# Designing a minibinder against a flavin reductase like protein

The target is a flavin reductase like domain-containing protein from Planctomycetota, possibly one domain of a longer chain.

Target sequence: MQFDVDQLSVQETYLRMVQVISPRPIAWVSTRSGDGVPNLAPFSFFTGIGANPPTLCFAPANNPDGSAKDTLENIRQTGQFAVNIVTESTAQAMHQSADPVAPEVNEFELVGVSQLPCVKIDVPRVEQAVATMECTLHSVVGLGTGPGGANLVIGNVVHFHIDDALVDEKVLSTIGRVGRRHYCKVDETFEL

The binder is a 64-residue miniprotein with three helices.

Starting binder: MSELDRLIEELVRLMRELGFPEASIRRVLRQREYYDEDDFEPMVRRLIRYLRRELERRRREENQ

In silico complex, binder last:
């Protein structure tokens, strides 16, 4: 079956995209507002770009009302963010951190996870996360305006955290997003 | 009055007591227009729980 995108609504297009882009890695992004308030939210349009230079990207789409996500506003103001890796033990907290709350709310407290300082940037990281990448902003590319409008954040990776017990693991058992409302666990793997 | 309407009244009361800007309160309430009640009500309950903890923490600090 075939579909021309110009015959689909934004919602229908989104549902088709997440049907075929599967599984999606999750960037559990922590930031700080210009006023110093910690923020934490998940994004599943996320990938590494390359190791030379060390770069990644994620895409915080506009809210349904057309406004930017608080994460994006914080990144624009500070040029800094951290990507915390999600595992089964933090999946519920990660899910709840997507709640559309006011910017004055500390999402770490909202979802019951602990803060640790970063080394290279002034952003909290999730203590319970098995790994964290500290990032500085490279650029933001605005691709769409209004409700659900696409934005691309490109970050420079400047520091890694990984649990000592996991540093030699080739595969971490992380949580990915599937479709609109599902998650999966990296579990069974195979070599080719 | 629905259970969700009661929860929203409590949410607004707590946000005002904690000194949230009215713009922030309106922004949270606007989310009702964009989310299913089955998704929105749990979000409101989590936020109420957070705000109650925050209010309790401030009251203890004022008594010290």
């Amino acid at each position: 079956m075939q579909f021309d995108v110009d015959q689909l609504s934004v919602q229908e297009t989104y549902l088709r995209m997440v049907q075929v882009i599967s599984p999606r890695p999750i960037a559990w992004v922590s930031t700080r507002s210009g006023d110093g308030v910690p923020n934490l939210a998940p994004f599943s349009f996320f990938t590494g770009i390359g190791a030379n230079p060390p770069t990644l990207c994620f895409a915080p789409a506009n809210n349904p009302d057309g406004s930017a996500k608080d994460t994006l506003e914080n990144i624009r103001q500070t040029g800094q963010f951290a990507v915390n890796i999600v595992t089964e033990s933090t999946a519920q907290a990660m899910h709840q951190s997507a709640d559309p709350v006011a910017p004055e709310v500390n999402e770490f407290e909202l979802v019951g996870v602990s803060q640790l300082p970063c080394v290279k940037i002034d952003v909290p990281r999730v203590e319970q996360a098995v790994a964290t990448m500290e990032c500085t902003l490279h650029s933001v590319v605005g691709l769409g305006t209004g409700p659900g409008g696409a934005n691309l954040v490109i970050g420079n990776v400047v520091h890694f955290h990984i649990d000592d017990a996991l540093v030699d693991e080739k595969v971490l058992s992380t949580i990915g997003r599937v479709g609109r409302r599902h998650y999966c666990k990296v579990d069974e793997t195979f070599e080719l | 009055m629905s259970e969700l309407d009661r929860l929203i009244e409590e949410l607004v009361r707590l946000m005002r007591e904690l000194g949230f800007p009215e713009a922030s309160i309106r922004r949270v309430l606007r989310q009702r227009e964009y989310y299913d009640e089955d998704d929105f009500e749990p979000m409101v309950r989590r936020l109420i729980r957070y705000l109650r903890r925050e209010l309790e923490r401030r009251r203890r600090e004022e008594n010290q």

The site centres on a target loop running from D99 to N106. Around it lie the target's helical residues D70, H95, Q96, E109 and L110, and its loop residues N63 to D65, R180 and R181.

All structures and binding changes here come from computation, and none has been checked by experiment. Each step mutates the template, meaning the best design so far, and is judged against it. Mutations are always in the binder, and target residues are marked as such.

## Step 1: S24R + Y35W

Problem: S24 in helix 2 hydrogen-bonds to target E104, and loop residue Y35 rests on target P100. What does S24R + Y35W do?

Solution: The variant is predicted to bind much more weakly and is dropped. It has no reliable pose to inspect. Both side chains grow, so crowding is plausible, but neither can be singled out.

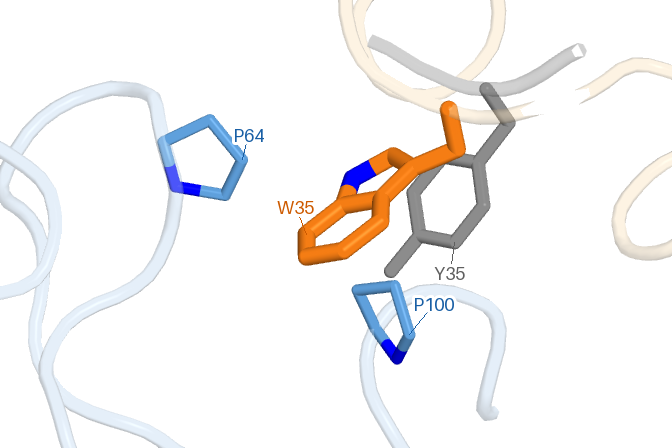
Y35W near target P64 and P100, with the old side chain gray, the new one orange and target residues blue. Here and below, any dashes link polar atoms that lie close in one sampled model; only those that persist from model to model count as bonds in the text.

## Step 2: S24H + R27Y

Problem: Beside the bond from S24 to target E104, R27 forms a salt bridge with target D70. How does S24H + R27Y fare?

Solution: Weaker binding is predicted, so the template stays. The variant's placement is uncertain. Tyrosine cannot form a salt bridge and histidine is bulkier than serine, so either may contribute.

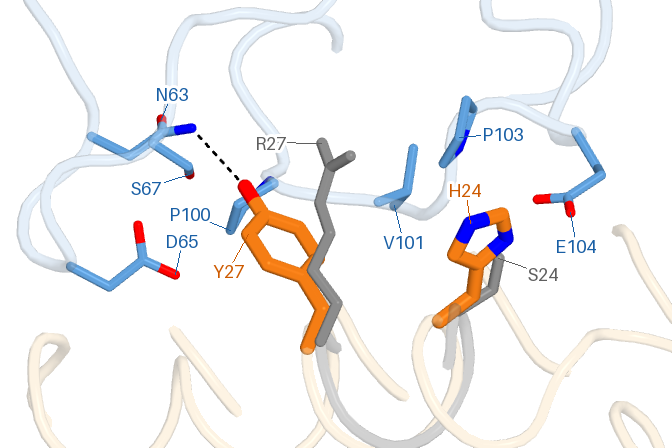
S24H + R27Y with target residues including D65, P100, V101 and E104.

## Step 3: Q31N

Problem: Q31 in helix 2 lies against target P100. What follows from Q31N, which shortens it by one carbon?

Solution: This design is predicted to bind more tightly and becomes the template. N31 keeps the packing and adds a hydrogen bond to the backbone of target P100, while R27 gains one to the backbone of target V101. The shorter amide probably fits closer to the loop.

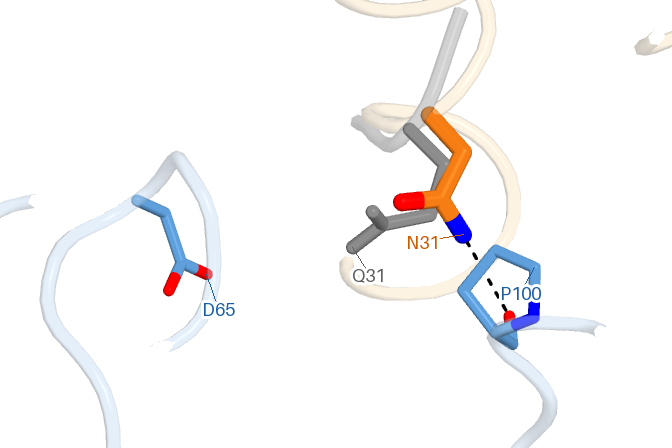
Q31N beside target D65 and P100.

## Step 4: M43Q + E54K

Problem: In helix 3, M43 packs against target D99 and P100, while E54 has no lasting target contact. What is the effect of M43Q + E54K?

Solution: The prediction is tighter binding, and both mutations carry forward. Q43 touches the same residues, K54 makes no stable contact, and L47 loses its contact with target V101. These contacts do not explain the gain, though lysine may suit the site's generally acidic character.

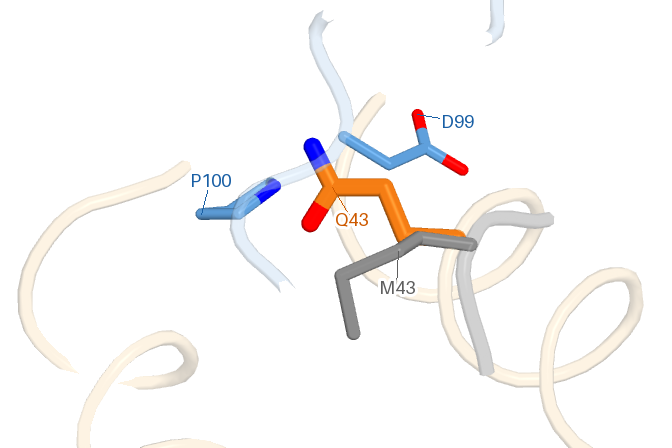
M43Q next to target D99 and P100.

## Step 5: E9A + L47Y

Problem: E9 in helix 1 makes no persistent contact, and L47 in helix 3 rests on target V105. What happens with E9A + L47Y?

Solution: The pair is predicted to bind far more weakly and is discarded. A9 stays out of the interface. Y47 touches target V101 and V105 and hydrogen-bonds to the backbone of target A102, but V28 loses target V101. The ring may displace its neighbours, although this step cannot separate the two mutations.

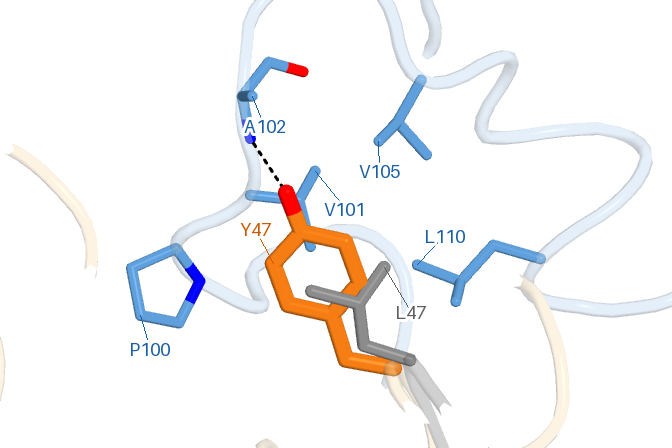
L47Y among target P100, V101, A102, V105 and L110.

## Step 6: D39E + L47Y

Problem: D39 in helix 3 forms a salt bridge with target R181, and L47 touches target V105. How does D39E + L47Y compare?

Solution: Predicted binding is much weaker, and the template stands. No dependable pose emerges. L47Y is shared with step 5, making it the likelier cause and leaving the effect of D39E open.

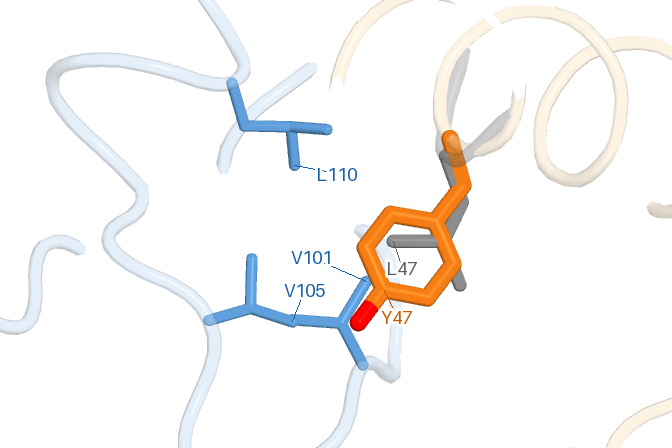
L47Y near target V101, V105 and L110, with the variant laid onto the template's pose.

## Step 7: F20H

Problem: Loop residue F20 packs against target A102, E104 and V105. What does F20H change?

Solution: The variant is predicted to bind more weakly, so F20 stays. H20 only grazes target E104 and V105. A smaller, more polar ring probably covers this patch less well.

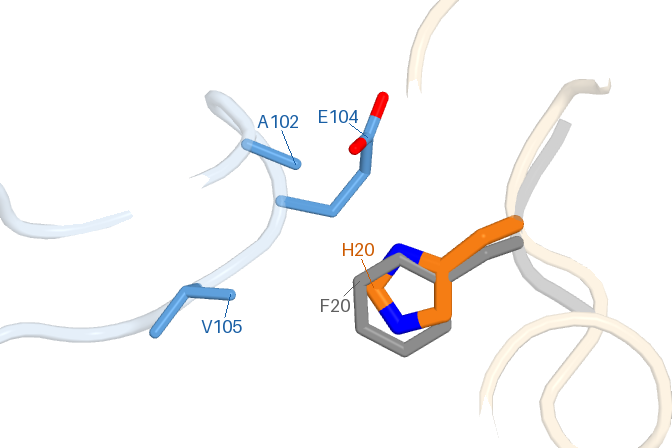
F20H facing target A102, E104 and V105.

## Step 8: Y35E + E56A

Problem: Y35 sits on target P100, and E56 in helix 3 has no regular partner on the target. What comes of Y35E + E56A?

Solution: Tighter binding is predicted, and both join the template. E35 still touches target P100, and A56 has no steady contact. Position 35 apparently does not need a ring, but the contacts leave the gain unexplained.

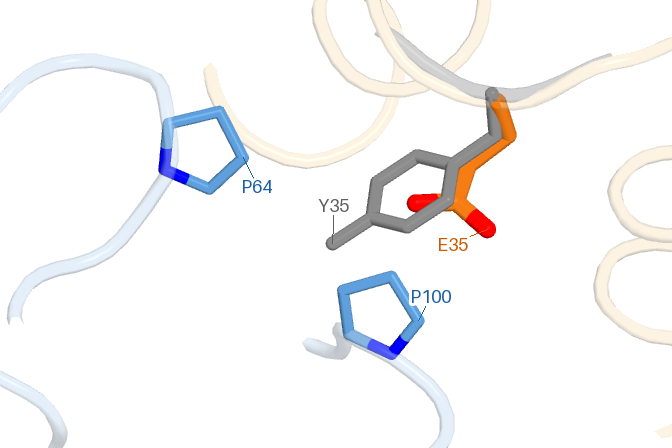
Y35E near target P64 and P100.

## Step 9: V28M + Y34N

Problem: In helix 2, V28 packs against target V101 and A102, and Y34 against target P64 and D65. How does V28M + Y34N perform?

Solution: It is predicted to bind much more weakly and is set aside. M28 holds no stable contact, N34 keeps only target P64, and R27 loses its bond to the backbone of target V101. Packing shrinks at both positions, so either could be responsible.

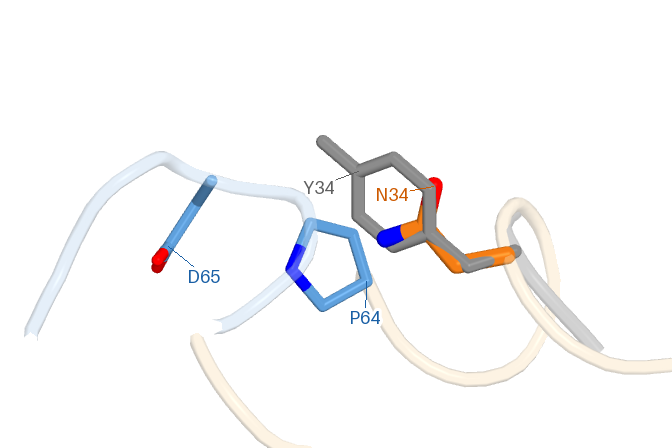
Y34N beside target P64 and D65.

## Step 10: L47Y

Problem: In the current template, L47 touches both target V101 and V105. What does L47Y do alone?

Solution: Binding is predicted to be far weaker, and leucine stays. Y47 keeps both contacts and bonds to the backbone of target A102. However, V28 loses target V101 and A102, and R27 loses its backbone bond to target V101. The ring seems to push helix 2 off the loop, so one new hydrogen bond costs several established contacts.

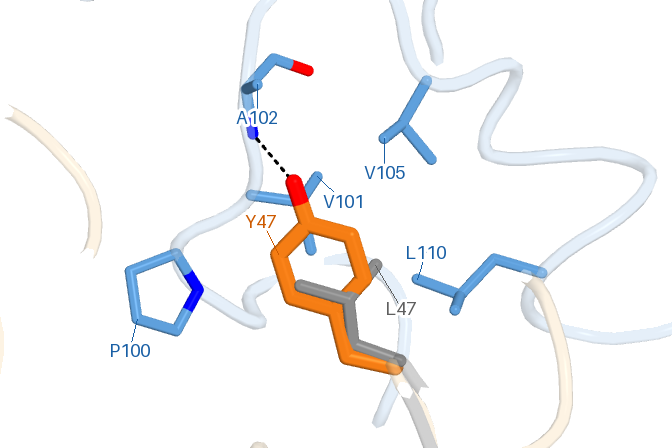
L47Y with target P100, V101, A102, V105 and L110.

## Step 11: M15F + V28E

Problem: M15 in helix 1 just brushes target A102, while V28 packs against target V101 and A102. What results from M15F + V28E?

Solution: The prediction is much weaker binding, and neither is kept. F15 remains marginal. E28 touches target V101 and bonds to the backbone of target A102, but R27 and N31 lose their backbone bonds and Y34 loses target D65. Together with step 9, this suggests that longer side chains fit position 28 poorly, though neither was tested alone.

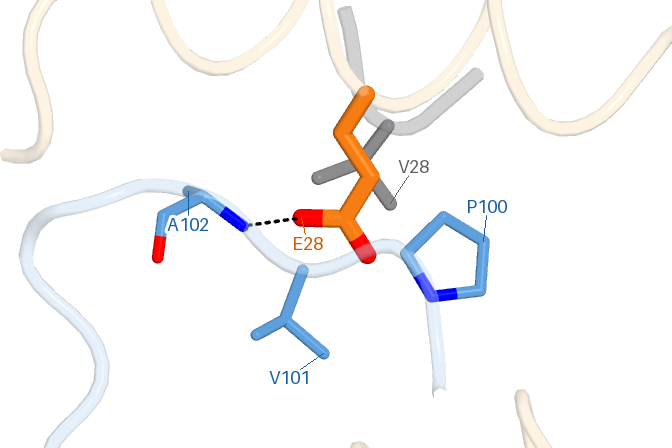
V28E against target P100, V101 and A102.

## Step 12: S24R + L47Y

Problem: S24 bonds to target E104, and L47 lies on target V101 and V105. Where does S24R + L47Y lead?

Solution: This variant is predicted to bind far more weakly and is dropped. Its pose is unresolved. L47Y alone causes a large predicted loss, so little can be learned about arginine here.

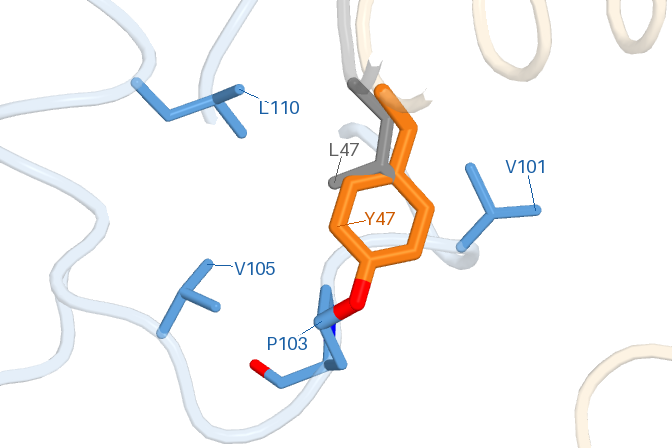
L47Y near target V101, P103, V105 and L110.

## Step 13: M15I + L47M

Problem: M15 makes glancing contact with target A102, and L47 meets target V101 and V105. What does M15I + L47M do?

Solution: Much weaker binding is predicted, with no trustworthy pose, and the template is unchanged. Both mutations remain hydrophobic, so shape may matter, either at the interface or within the binder's fold.

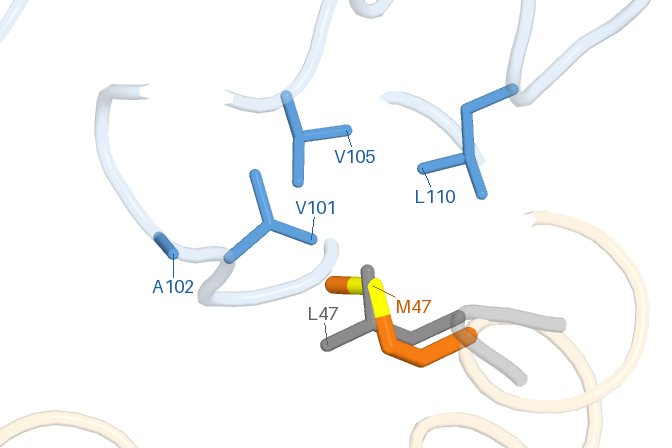
L47M among target V101, A102, V105 and L110.

## Step 14: Q43E + Y50F

Problem: Q43 touches target D99 and P100. Y50 in helix 3 packs against target V105, E109 and L110 and hydrogen-bonds to the backbone of target N106. How does Q43E + Y50F fare?

Solution: The pair is predicted to bind much more weakly and is discarded. It cannot be placed with confidence. Glutamate may repel target D99, and phenylalanine lacks tyrosine's hydrogen-bonding hydroxyl.

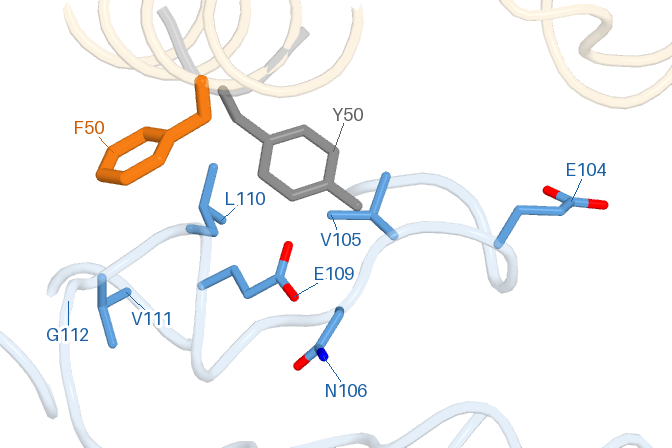
Y50F near target V105, N106, E109 and L110, with the variant laid onto the template's pose.

## Step 15: Y34F + Q43I

Problem: Y34 rests on target P64 and D65, and Q43 on target D99 and P100. What is the effect of Y34F + Q43I?

Solution: Predicted binding is far weaker, so the template remains. Both new residues keep the same partners, and the contacts offer no explanation. Each mutation removes a polar group beside a target aspartate, which may be costly.

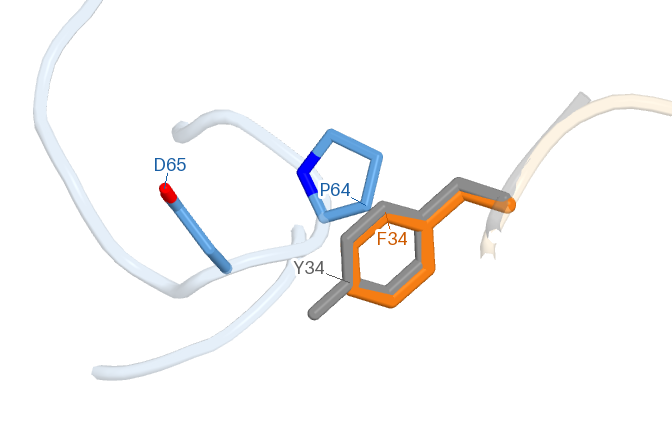
Y34F beside target P64 and D65.

## Step 16: D39L + Y50F

Problem: D39 pairs with target R181, while Y50 packs against target V105, E109 and L110 and bonds to target N106. What happens with D39L + Y50F?

Solution: It is predicted to bind much more weakly and is not kept. L39 merely packs against target R181, whose salt bridge passes to D38. F50 keeps its packing but loses the hydrogen bond. L47 also loses target V105, and R53 and R57 lose their backbone bond and salt bridge, respectively, to target E109. Helix 3 appears to loosen, through either mutation or both.

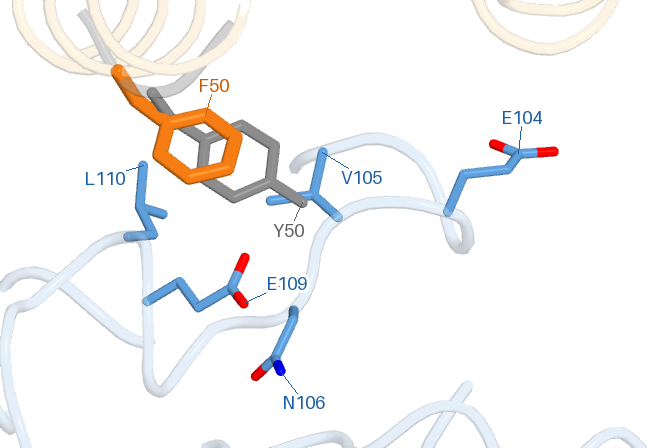
Y50F with target E104, V105, N106, E109 and L110.

## Step 17: R32Y + D39E

Problem: R32 in helix 2 has no lasting target contact, and D39 forms its salt bridge with target R181. How does R32Y + D39E compare?

Solution: The design is predicted to bind more tightly and becomes the template. Y32 packs against target P100. E39 keeps the salt bridge and adds a hydrogen bond to target H95, while D36 and D38 also engage target R181. These gains seem to outweigh the loss of N31's backbone bond, Y34's contact with target D65 and Q43's with target P100. Neither mutation can take sole credit.

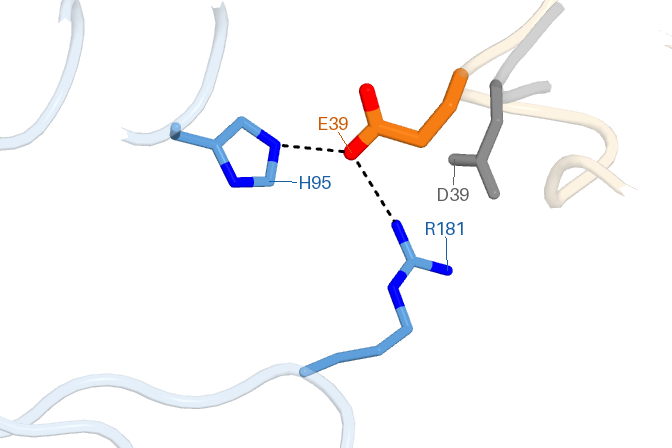
D39E with target H95 and R181.

## Step 18: S24D

Problem: S24 hydrogen-bonds to target E104. What does S24D do?

Solution: Weaker binding is predicted, and serine stays. D24 touches target P103 but places a negative charge near target E104. P21 loses target E104, and R27 loses its backbone bond to target V101. Losing serine's hydrogen bond probably matters, with charge repulsion adding to the cost.

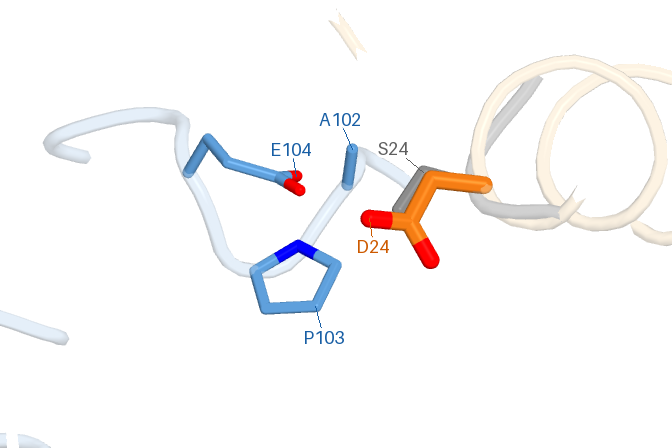
S24D near target A102, P103 and E104.

## The final design

The best design is the template from step 17, carrying Q31N + R32Y + Y35E + D39E + M43Q + E54K + E56A. It is predicted to bind much more tightly than the starting binder, and its interface is modelled with confidence.

Final binder: MSELDRLIEELVRLMRELGFPEASIRRVLRNYEYEDEDEFEPQVRRLIRYLRRKLARRRREENQ

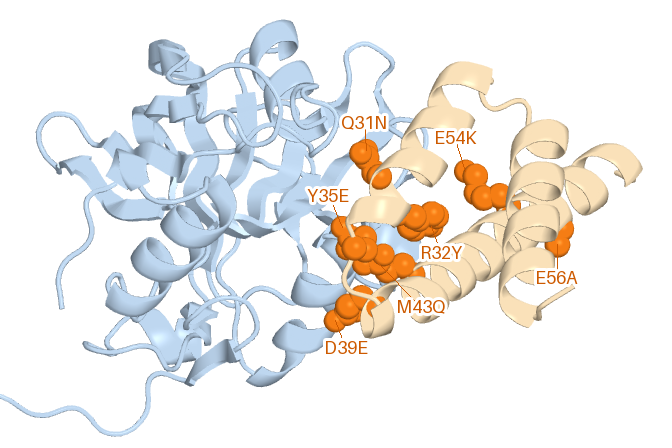
The final complex, with the target pale blue, the binder pale orange and side chains that differ from the start as orange spheres.

## What this target wants

The predictions favor a close hydrophobic fit around target V101, A102 and V105, supplied by the binder's aromatic F20 and compact aliphatic V28 and L47. Y50 adds both a ring and a bond to the backbone of target N106. Target P100 accepts the short amide N31, along with Y32 and E35.

Around this core, the predictions favor matched polar partners. The binder's small S24 bonds to target E104, and R27, R46 and R57 pair with target D70, D99 and E109, respectively. Acidic D36, D38 and E39 gather at target R181, with D36 also reaching target R180 and E39 reaching target H95. Neutral, polar Q43 and Y34 are retained beside target D99 and P64.

The clearest things to avoid, by prediction, are tyrosine at binder position 47, histidine at 20 and aspartate at 24, each tested alone. Paired mutations also caution against larger residues at 24 and 28, removing the hydroxyl at 34 or 50, glutamate or isoleucine at 43, and losing the acid at 39. Throughout, a new contact is best weighed against the contacts its neighbours lose.